A nanobody against a DUF2384 domain protein

A histidine sits in the middle of a largely helical patch on the target, a DUF2384 domain-containing protein from Alphaproteobacteria. The starting nanobody reaches it with all three CDR loops. Every structure and binding outcome here comes from computation, and none has been measured.

Target: MLTKAINRIADLWSIKNSDLGAILGVSPASISQLRNGARELSPETKEFELAQYLARLFHSLDAMVGSDDRAAKSWLNTENRELQARPIDLLKTIRGLVACADYLDGYLGTN

Starting nanobody: EVQLLESGGGLVQPGGSLRLSCAASGRTSSIYAMGWFRQAPGKGREFVATIIHLVNYTYYGDSVKGRFTISRDNSKNTAYLQMNSLRAEDTAVYYCAAALDVISLYYREELYDYWGQGTQVTVSS

Folding the sequences together gives this model.
């Protein structure tokens, strides 16, 4: 289920395999296998936990922009003054991923 | 195929609390999101809350934020709606719903694939 969710998110937001690999902490070859169904995310792994966080962030950002995929992609690729970076670059570290998730949760009033 | 059964509705005084349950059966491993909607007499269905347990995501309608809490016990395939500080305007039939696909806009009822029969909640002095 999580593998399917991540593939769907990557399609909707046009996330390149190189970026997705950096976000999940896995090689481009592993991402290619995830995208074609030859590999699934395994529970109890770091990449599974990072994928859970990415999916949570997807739902928060999607809610913020009202499912406007163009707006979501723009938010990810534009320097955010409060975060002091482009969100897409922040997602490539654990601290940055959490910071982006917390930022969006604060905007939406979710916990 | 998924079946949903709500329970826990009833009569409660203003300011009171109530906990609704929605038990899922069938292909429950295919459920991505579970949500609650409500319909007051003479009105359309209103979004209440949604949960995506796999990724620890919850989202609430504006009228219930801070008063209602959605949760899910995946081992029992059951979603819960804890309703606190109930008001007369919370009176409605509450429906559980389930979605199989990763989609956006879970506050829109048309995106849910399966629905329960509903449970009545009445808030009256």
């Amino acid at each position: 289920m999580l593998t399917k969710a991540i593939n769907r998110i990557a399609d909707l937001w046009s996330i390149k395999n190189s970026d997705l690999g950096a976000i999940l902490g896995v090689s481009p070859a592993s991402i290619s296998q995830l995208r074609n169904g030859a590999r699934e995310l395994s529970p109890e792994t770091k990449e599974f936990e990072l994928a859970q966080y990415l999916a949570r962030l997807f739902h928060s950002l999607d809610a913020m922009v009202g499912s406007d995929d163009r707006a979501a992609k723009s938010w990810l690729n534009t320097e955010n003054r409060e975060l002091q970076a482009r969100p897409i670059d922040l997602l490539k570290t654990i601290r940055g991923l959490v910071a982006c998730a917390d930022y969006l949760d604060g905007y939406l009033g979710t916990n | 195929e998924v079946q949903l059964l709500e329970s826990g509705g009833g009569l409660v005084q203003p300011g009171g609390s109530l906990r609704l349950s929605c038990a899922a059966s069938g292909r429950t491993s295919s459920i991505y999101a579970m949500g609650w909607f409500r319909q007051a007499p003479g009105k359309g269905r209103e979004f209440v809350a949604t949960i995506i347990h796999l990724v620890n995501y919850t989202y609430y309608g504006d009228s219930v934020k801070g008063r209602f809490t959605i949760s899910r016990d995946n081992s029992k395939n059951t979603a819960y709606l804890q309703m606190n500080s109930l008001r007369a305007e919370d009176t409605a039939v509450y429906y559980c719903a389930a979605a199989l696909d990763v989609i956006s806009l879970y506050y829109r009822e048309e995106l849910y694939d399966y629905w329960g029969q509903g449970t009545q909640v009445t808030v009256s002095s």

Numbering runs sequentially along each chain, not by an antibody scheme. The histidine is the target's H59, surrounded by the binder's Y32, I52, Y57 and Y106. Each round makes swaps in the binder and compares the result with the parent, the best design up to that point.

We begin in CDR1 with Y32->R, and the mutant should bind much less avidly than the parent. The tyrosine lies against the target's M1, A5 and H59 and hydrogen-bonds to the histidine. With arginine, the model cannot place the nanobody reliably. A flexible, charged chain is probably a poor substitute for a flat ring on this weakly polar surface.

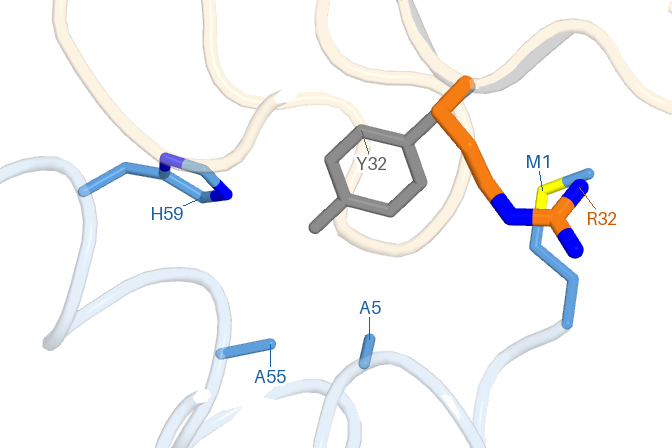
Y32->R laid onto the parent's pose near target M1, A5, A55 and H59, with the old side chain gray, the new one orange and target residues blue. These views use one predicted model apiece and draw its polar contacts as dashes; the text counts only contacts that most of the models share.

If V55->A + V102->I are made, binding is likely to be much poorer. The binder's V55, in CDR2, nestles against the target's Q52, A55 and R56, while V102, in CDR3, meets A5 and R8. One swap removes hydrophobic bulk and the other adds it, but no dependable complex emerges to tell us which matters.

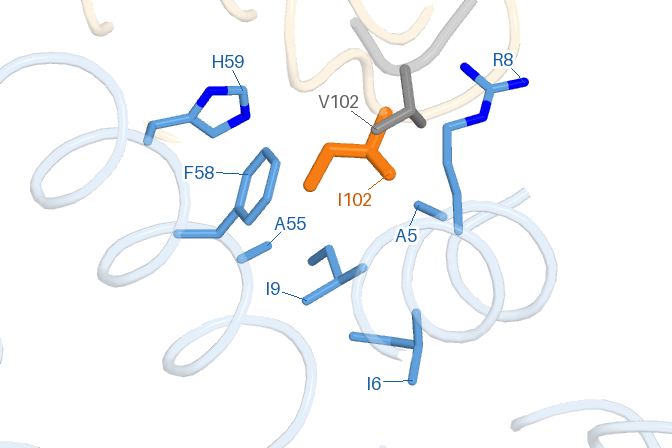
V102->I with target A5, I6, R8, I9, A55, F58 and H59.

For Y32->R + L105->P, the prediction flags a large loss of affinity. The parent's L105, in CDR3, rests on the target's S67, and the variant's placement is uncertain. Arginine at 32 fares as badly alone, so we learn little about the proline.

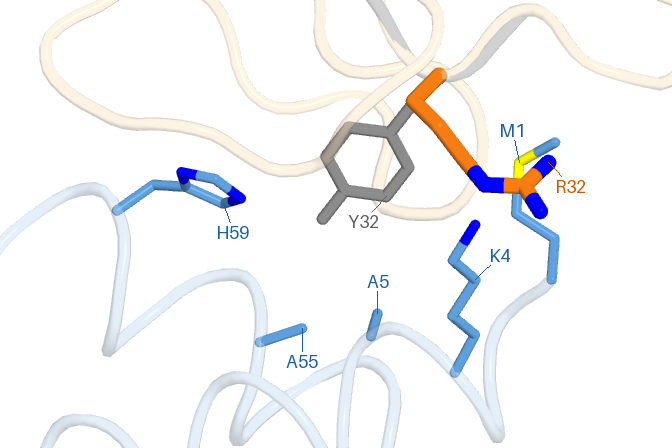
Y32->R laid onto the parent's pose beside target M1, K4, A5, A55 and H59.

The V102->P + S104->F mutant should bind more avidly than the parent. Proline shifts the contact at 102 from the target's A5 and R8 to K4 and A5, and its backbone hydrogen-bonds to R8. Serine 104 touches the target's D62 and bonds to S67; phenylalanine gives up that bond and reaches I9, L12, W13 and H59 as well as D62. Covering this hydrophobic patch plausibly helps, though the swaps share the credit. Both go into the new parent.

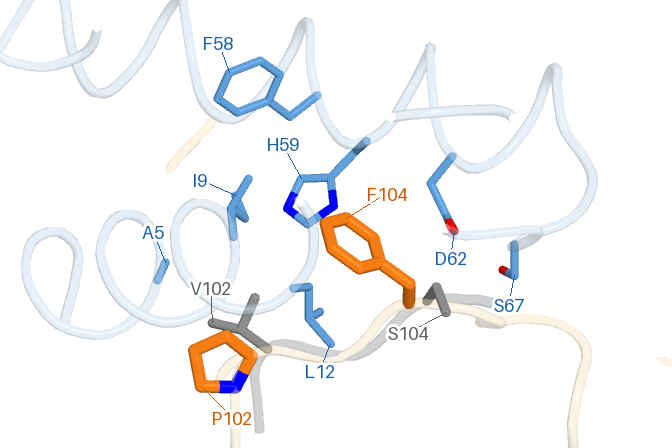
S104->F + V102->P among target A5, I9, L12, F58, H59, D62 and S67.

With I31->T + L105->G, binding is likely to be better. Residue 31, in CDR1, only grazes the target's M1 either way. Glycine loses the leucine's contact with S67 and just brushes D62 and S67, while the binder's D101 gains contact with R8, and P102 with M1. Glycine's backbone freedom may let CDR3 settle, but I can't separate that from the threonine. Both are carried forward.

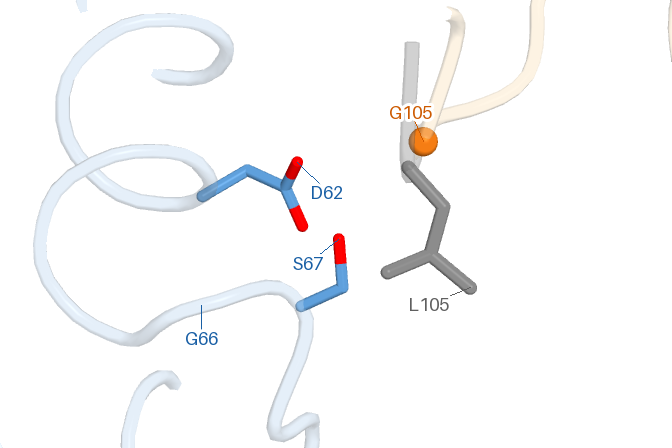
L105->G beside target D62, G66 and S67.

F104->P comes with a predicted gain in affinity. In this parent the phenylalanine spans the target's I9, L12, W13, F58, H59 and D62, and proline keeps only I9, L12 and D62. The binder's D101 loses its close packing with R8, but Y107 gains a hydrogen bond to D62. My reading is that a compact ring covers enough of the patch while holding the loop in a useful shape. This becomes the parent.

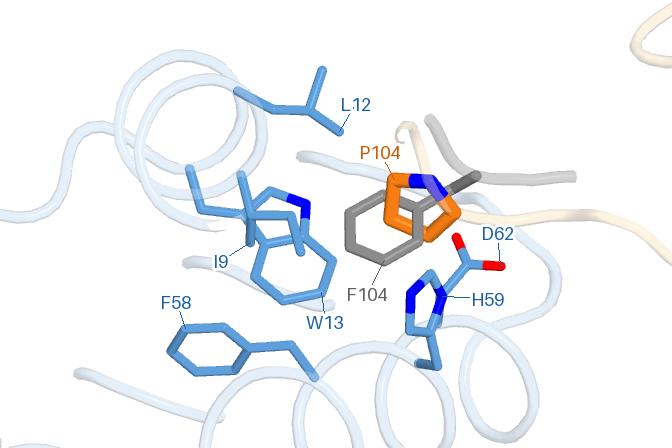
F104->P against target I9, L12, W13, F58, H59 and D62.

The I52->P + Y106->S mutant should bind far less avidly. I52 in CDR2 and Y106 in CDR3 both lean on the target's H59, and the model finds no trustworthy arrangement without them. Uncovering the histidine could explain it, as could proline distorting CDR2.

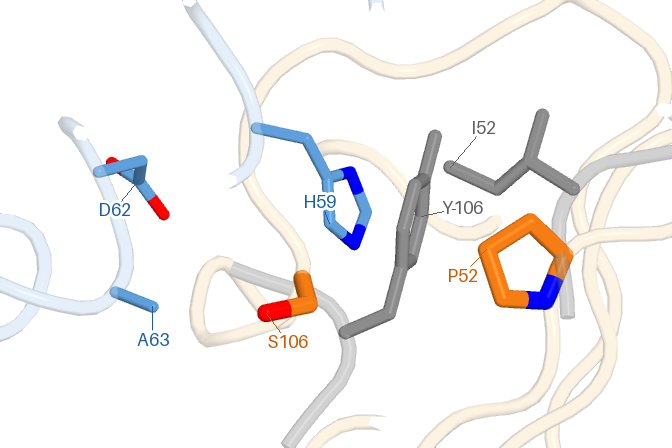
Y106->S + I52->P near target H59, D62 and A63.

Make V55->N + P102->Y, and binding is likely to be much poorer. A polar amide replaces the valine beside the target's Q52, A55 and R56, and a large aromatic replaces the proline against K4 and A5. Either could be a poor fit, and the modelled complex is too uncertain to decide.

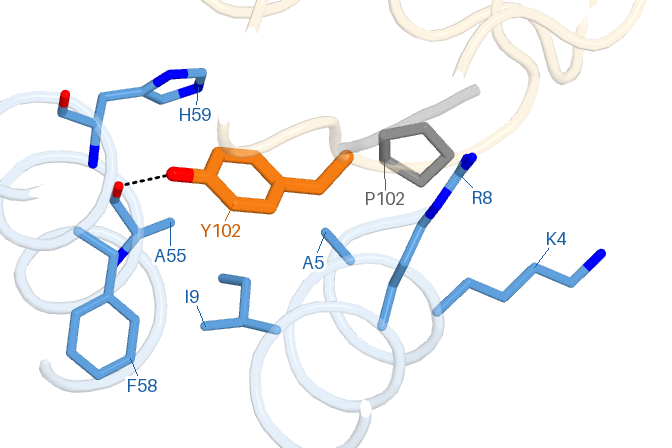
P102->Y with target K4, A5, R8, I9, A55, F58 and H59.

P102->V, which restores the starting residue, is flagged for a large predicted drop in affinity. Valine trades the target's K4 for R8, I9 and F58, keeping A5. Around it, the binder's I103 leaves R8 and P104 leaves I9. The binder's Y57 exchanges its bond to the H59 backbone for one to S60, and its Y59 now bonds to the histidine. With the rest of this loop in place, proline seems to position its neighbours, which outweighs valine's wider reach.

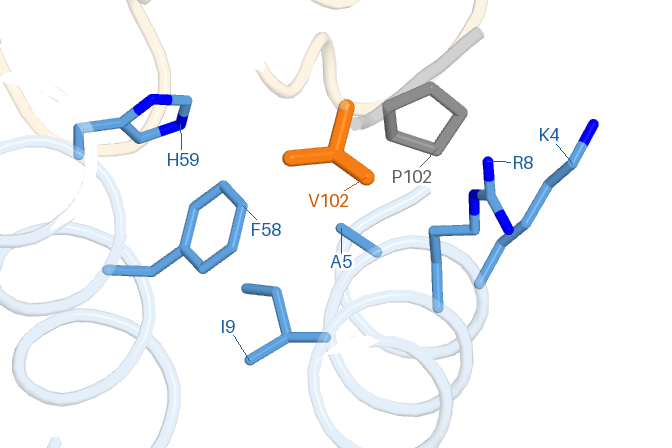
P102->V among target K4, A5, R8, I9, F58 and H59.

The Y57->L mutant should bind much less avidly. This CDR2 tyrosine lies along the target's R56, H59 and S60 and hydrogen-bonds to the H59 backbone. Leucine keeps R56 and H59 but has no hydroxyl and misses S60. The binder's V55 also loses the target's A55, I103 loses R8, and D101 moves its salt bridge from R8 to K4. The tyrosine appears to anchor the whole pose.

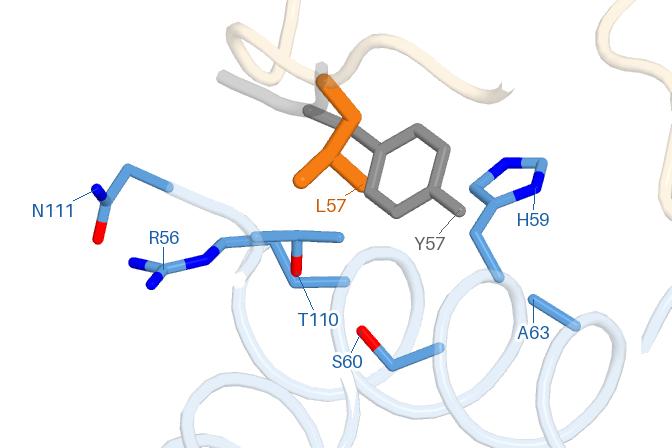
Y57->L with target R56, H59, S60, A63, T110 and N111.

If Y107->S is made, binding is likely to be comparable. The CDR3 tyrosine hydrogen-bonds to the target's D62 and S67 and rests on G66. Serine makes no lasting contact, while the binder's P104 picks up H59. Bonds at this edge may be worth little more than the bonds to water they replace, which also cautions against crediting Y107 for the gain from F104->P. The parent keeps its tyrosine.

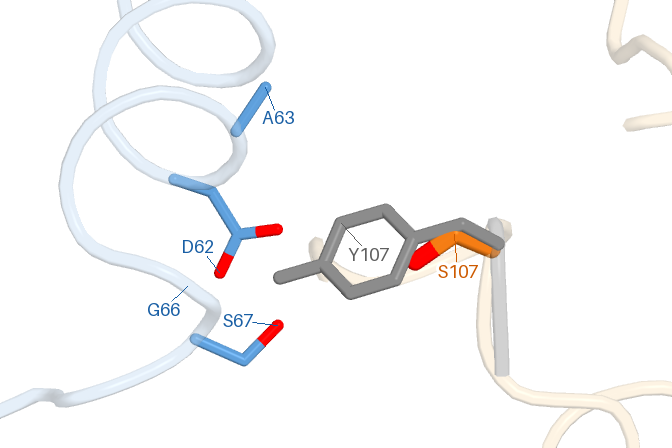
Y107->S beside target D62, A63, G66 and S67.

For V55->A + Y106->D, expect a large loss of affinity. Alanine offers less surface to the target's Q52, A55 and R56, and aspartate replaces a ring on H59 with a negative charge not far from the target's D62. Both look unfavourable, but the variant has no reliable placement and neither swap is tested alone.

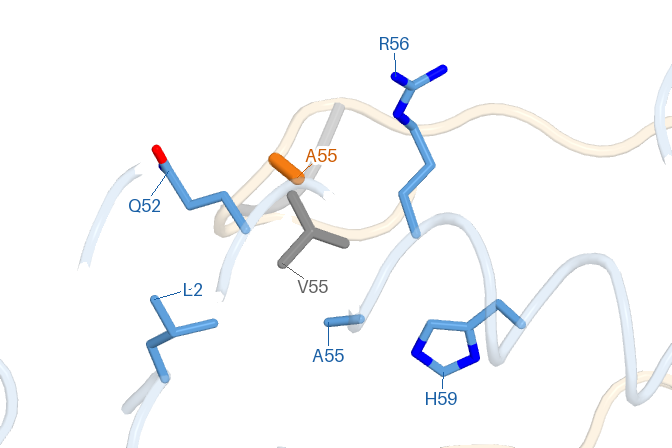
V55->A laid onto the parent's pose near target L2, Q52, A55, R56 and H59.

The L54->W + Y59->R mutant, changed twice in CDR2, should bind far less avidly. Tryptophan retains the leucine's backbone bond to the target's Q52 and its contact with M1, but loses L2. Arginine still meets A63, as the tyrosine does. Farther off, the binder's Y57 loses its bond to the H59 backbone and Y107 its bond to D62, suggesting that one or both swaps nudge the nanobody out of position.

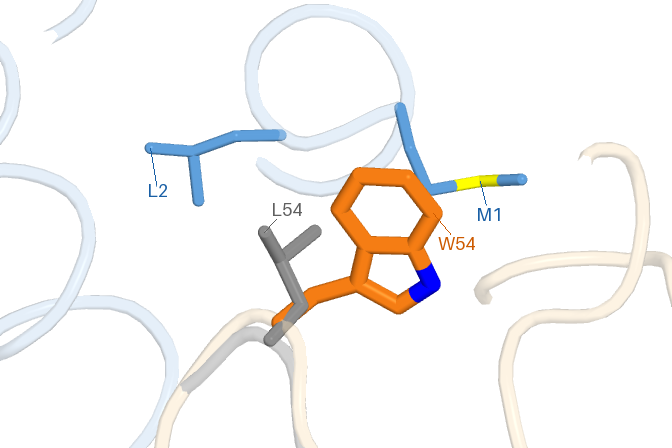
L54->W beside target M1 and L2.

With D101->H + I103->V in CDR3, binding is likely to be much poorer. In the parent, D101 forms a salt bridge with the target's R8 and I103 lies against the same arginine. Histidine merely skims K4, and valine hardly reaches R8. The binder's P104 also loses I9, and Y107 its bond to D62. Releasing both the charge pairing and the packing on R8 probably loosens the loop.

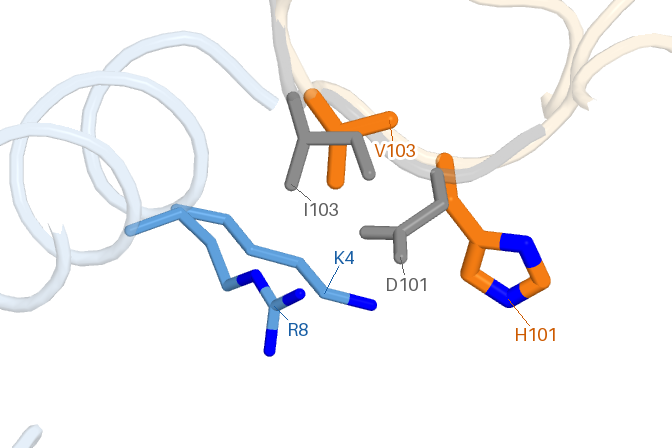
I103->V + D101->H next to target K4 and R8.

I52->L raises a flag for lower predicted affinity. Both isomers touch the target's H59, and the binder's P104 gains contact with it, while V55 loses the target's R56. These small shifts don't really explain the result, though isoleucine's branching near the backbone may suit the space better.

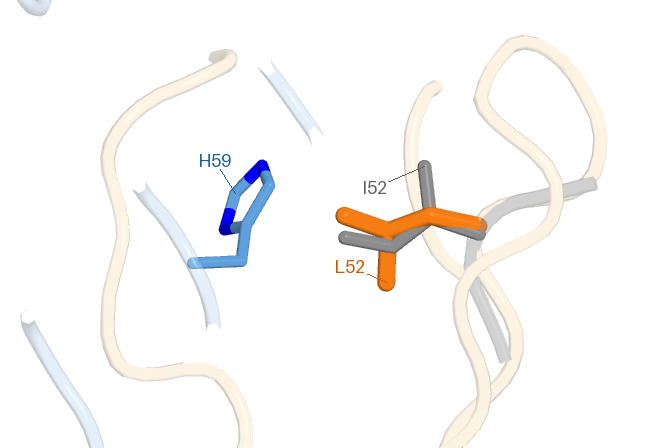
I52->L against target H59.

The N56->S + D101->T mutant should bind much less avidly. The binder's N56, in CDR2, has only a glancing contact with the target's R56, whereas D101 supplies the salt bridge to R8. I suspect the lost charge, but the model cannot settle on a complex and the swaps come together.

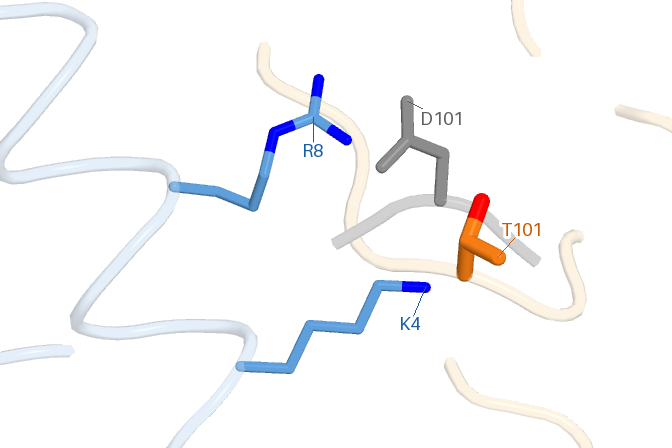
D101->T laid onto the parent's pose near target K4 and R8.

If P104->S is made, returning to the starting residue, binding is likely to be poorer. Serine touches and hydrogen-bonds to the target's D62 but abandons I9 and L12. The binder's D101 gains a salt bridge to K4, and Y107 trades its bond to D62 for one to the G66 backbone. The new polar contacts apparently don't repay the loss of proline's rigidity and hydrophobic cover.

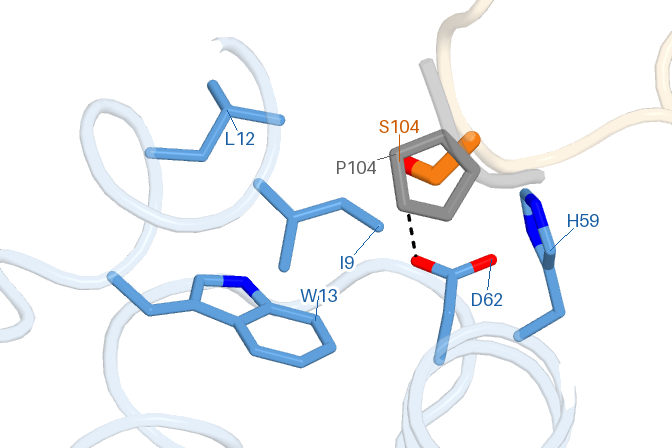
P104->S with target I9, L12, W13, H59 and D62.

For D101->Q + P102->T, the forecast is a large fall in affinity. Glutamine cannot form the salt bridge to the target's R8, and threonine removes the ring that sits on K4 and A5. The variant's position is uncertain, but the result agrees with the other swaps away from this aspartate and this proline.

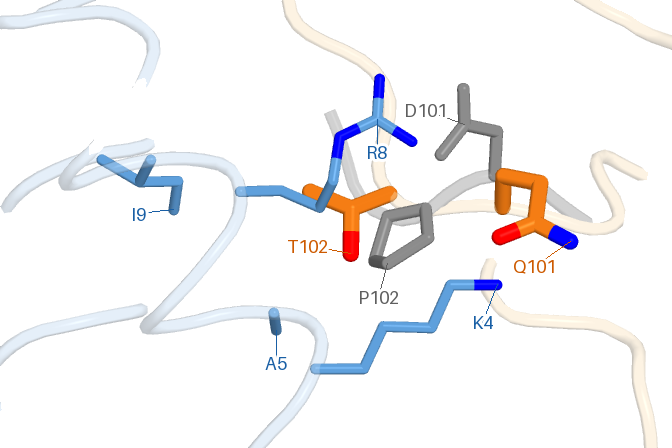
P102->T + D101->Q laid onto the parent's pose near target K4, A5, R8 and I9.

The best design overall is the one from round six, carrying I31->T + V102->P + S104->P + L105->G. It is predicted to bind far better than the start, with a confidently modelled interface.

Final nanobody: EVQLLESGGGLVQPGGSLRLSCAASGRTSSTYAMGWFRQAPGKGREFVATIIHLVNYTYYGDSVKGRFTISRDNSKNTAYLQMNSLRAEDTAVYYCAAALDPIPGYYREELYDYWGQGTQVTVSS

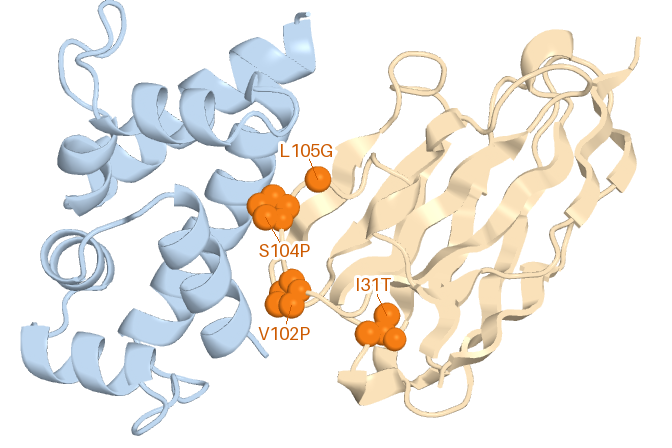
The final complex, with the target pale blue, the binder pale orange and the side chains that differ from the start as orange spheres.

On this target, the predictions favor enclosing H59 with aromatic and aliphatic side chains: the binder's Y32, I52, Y57 and Y106. Single swaps support the first three, and both Y32 and Y57 offer a hydrogen bond as well as a ring. Nearby, they favor keeping the medium-sized hydrophobes L54 against the target's M1 and L2, and V55 against Q52, A55 and R56. The evidence for these two, as for Y106, comes only from paired swaps.

In CDR3, the predictions favor an acid at 101 and isoleucine at 103 to hold the target's R8, again judging from pairs. The clearest preferences are for proline at 102, against K4 and A5, and proline at 104, against I9, L12 and D62. Glycine follows at 105, where its backbone bonds to D62 in the final model. Position 107 tolerates serine despite the lost hydrogen bonds.

They argue against arginine at 32, leucine at 52 or 57, and probably any loss of the charge at 101. They also discourage chasing contact for its own sake: valine at 102 and phenylalanine at 104 each touch more of the target than proline does, yet both are predicted to bind less well.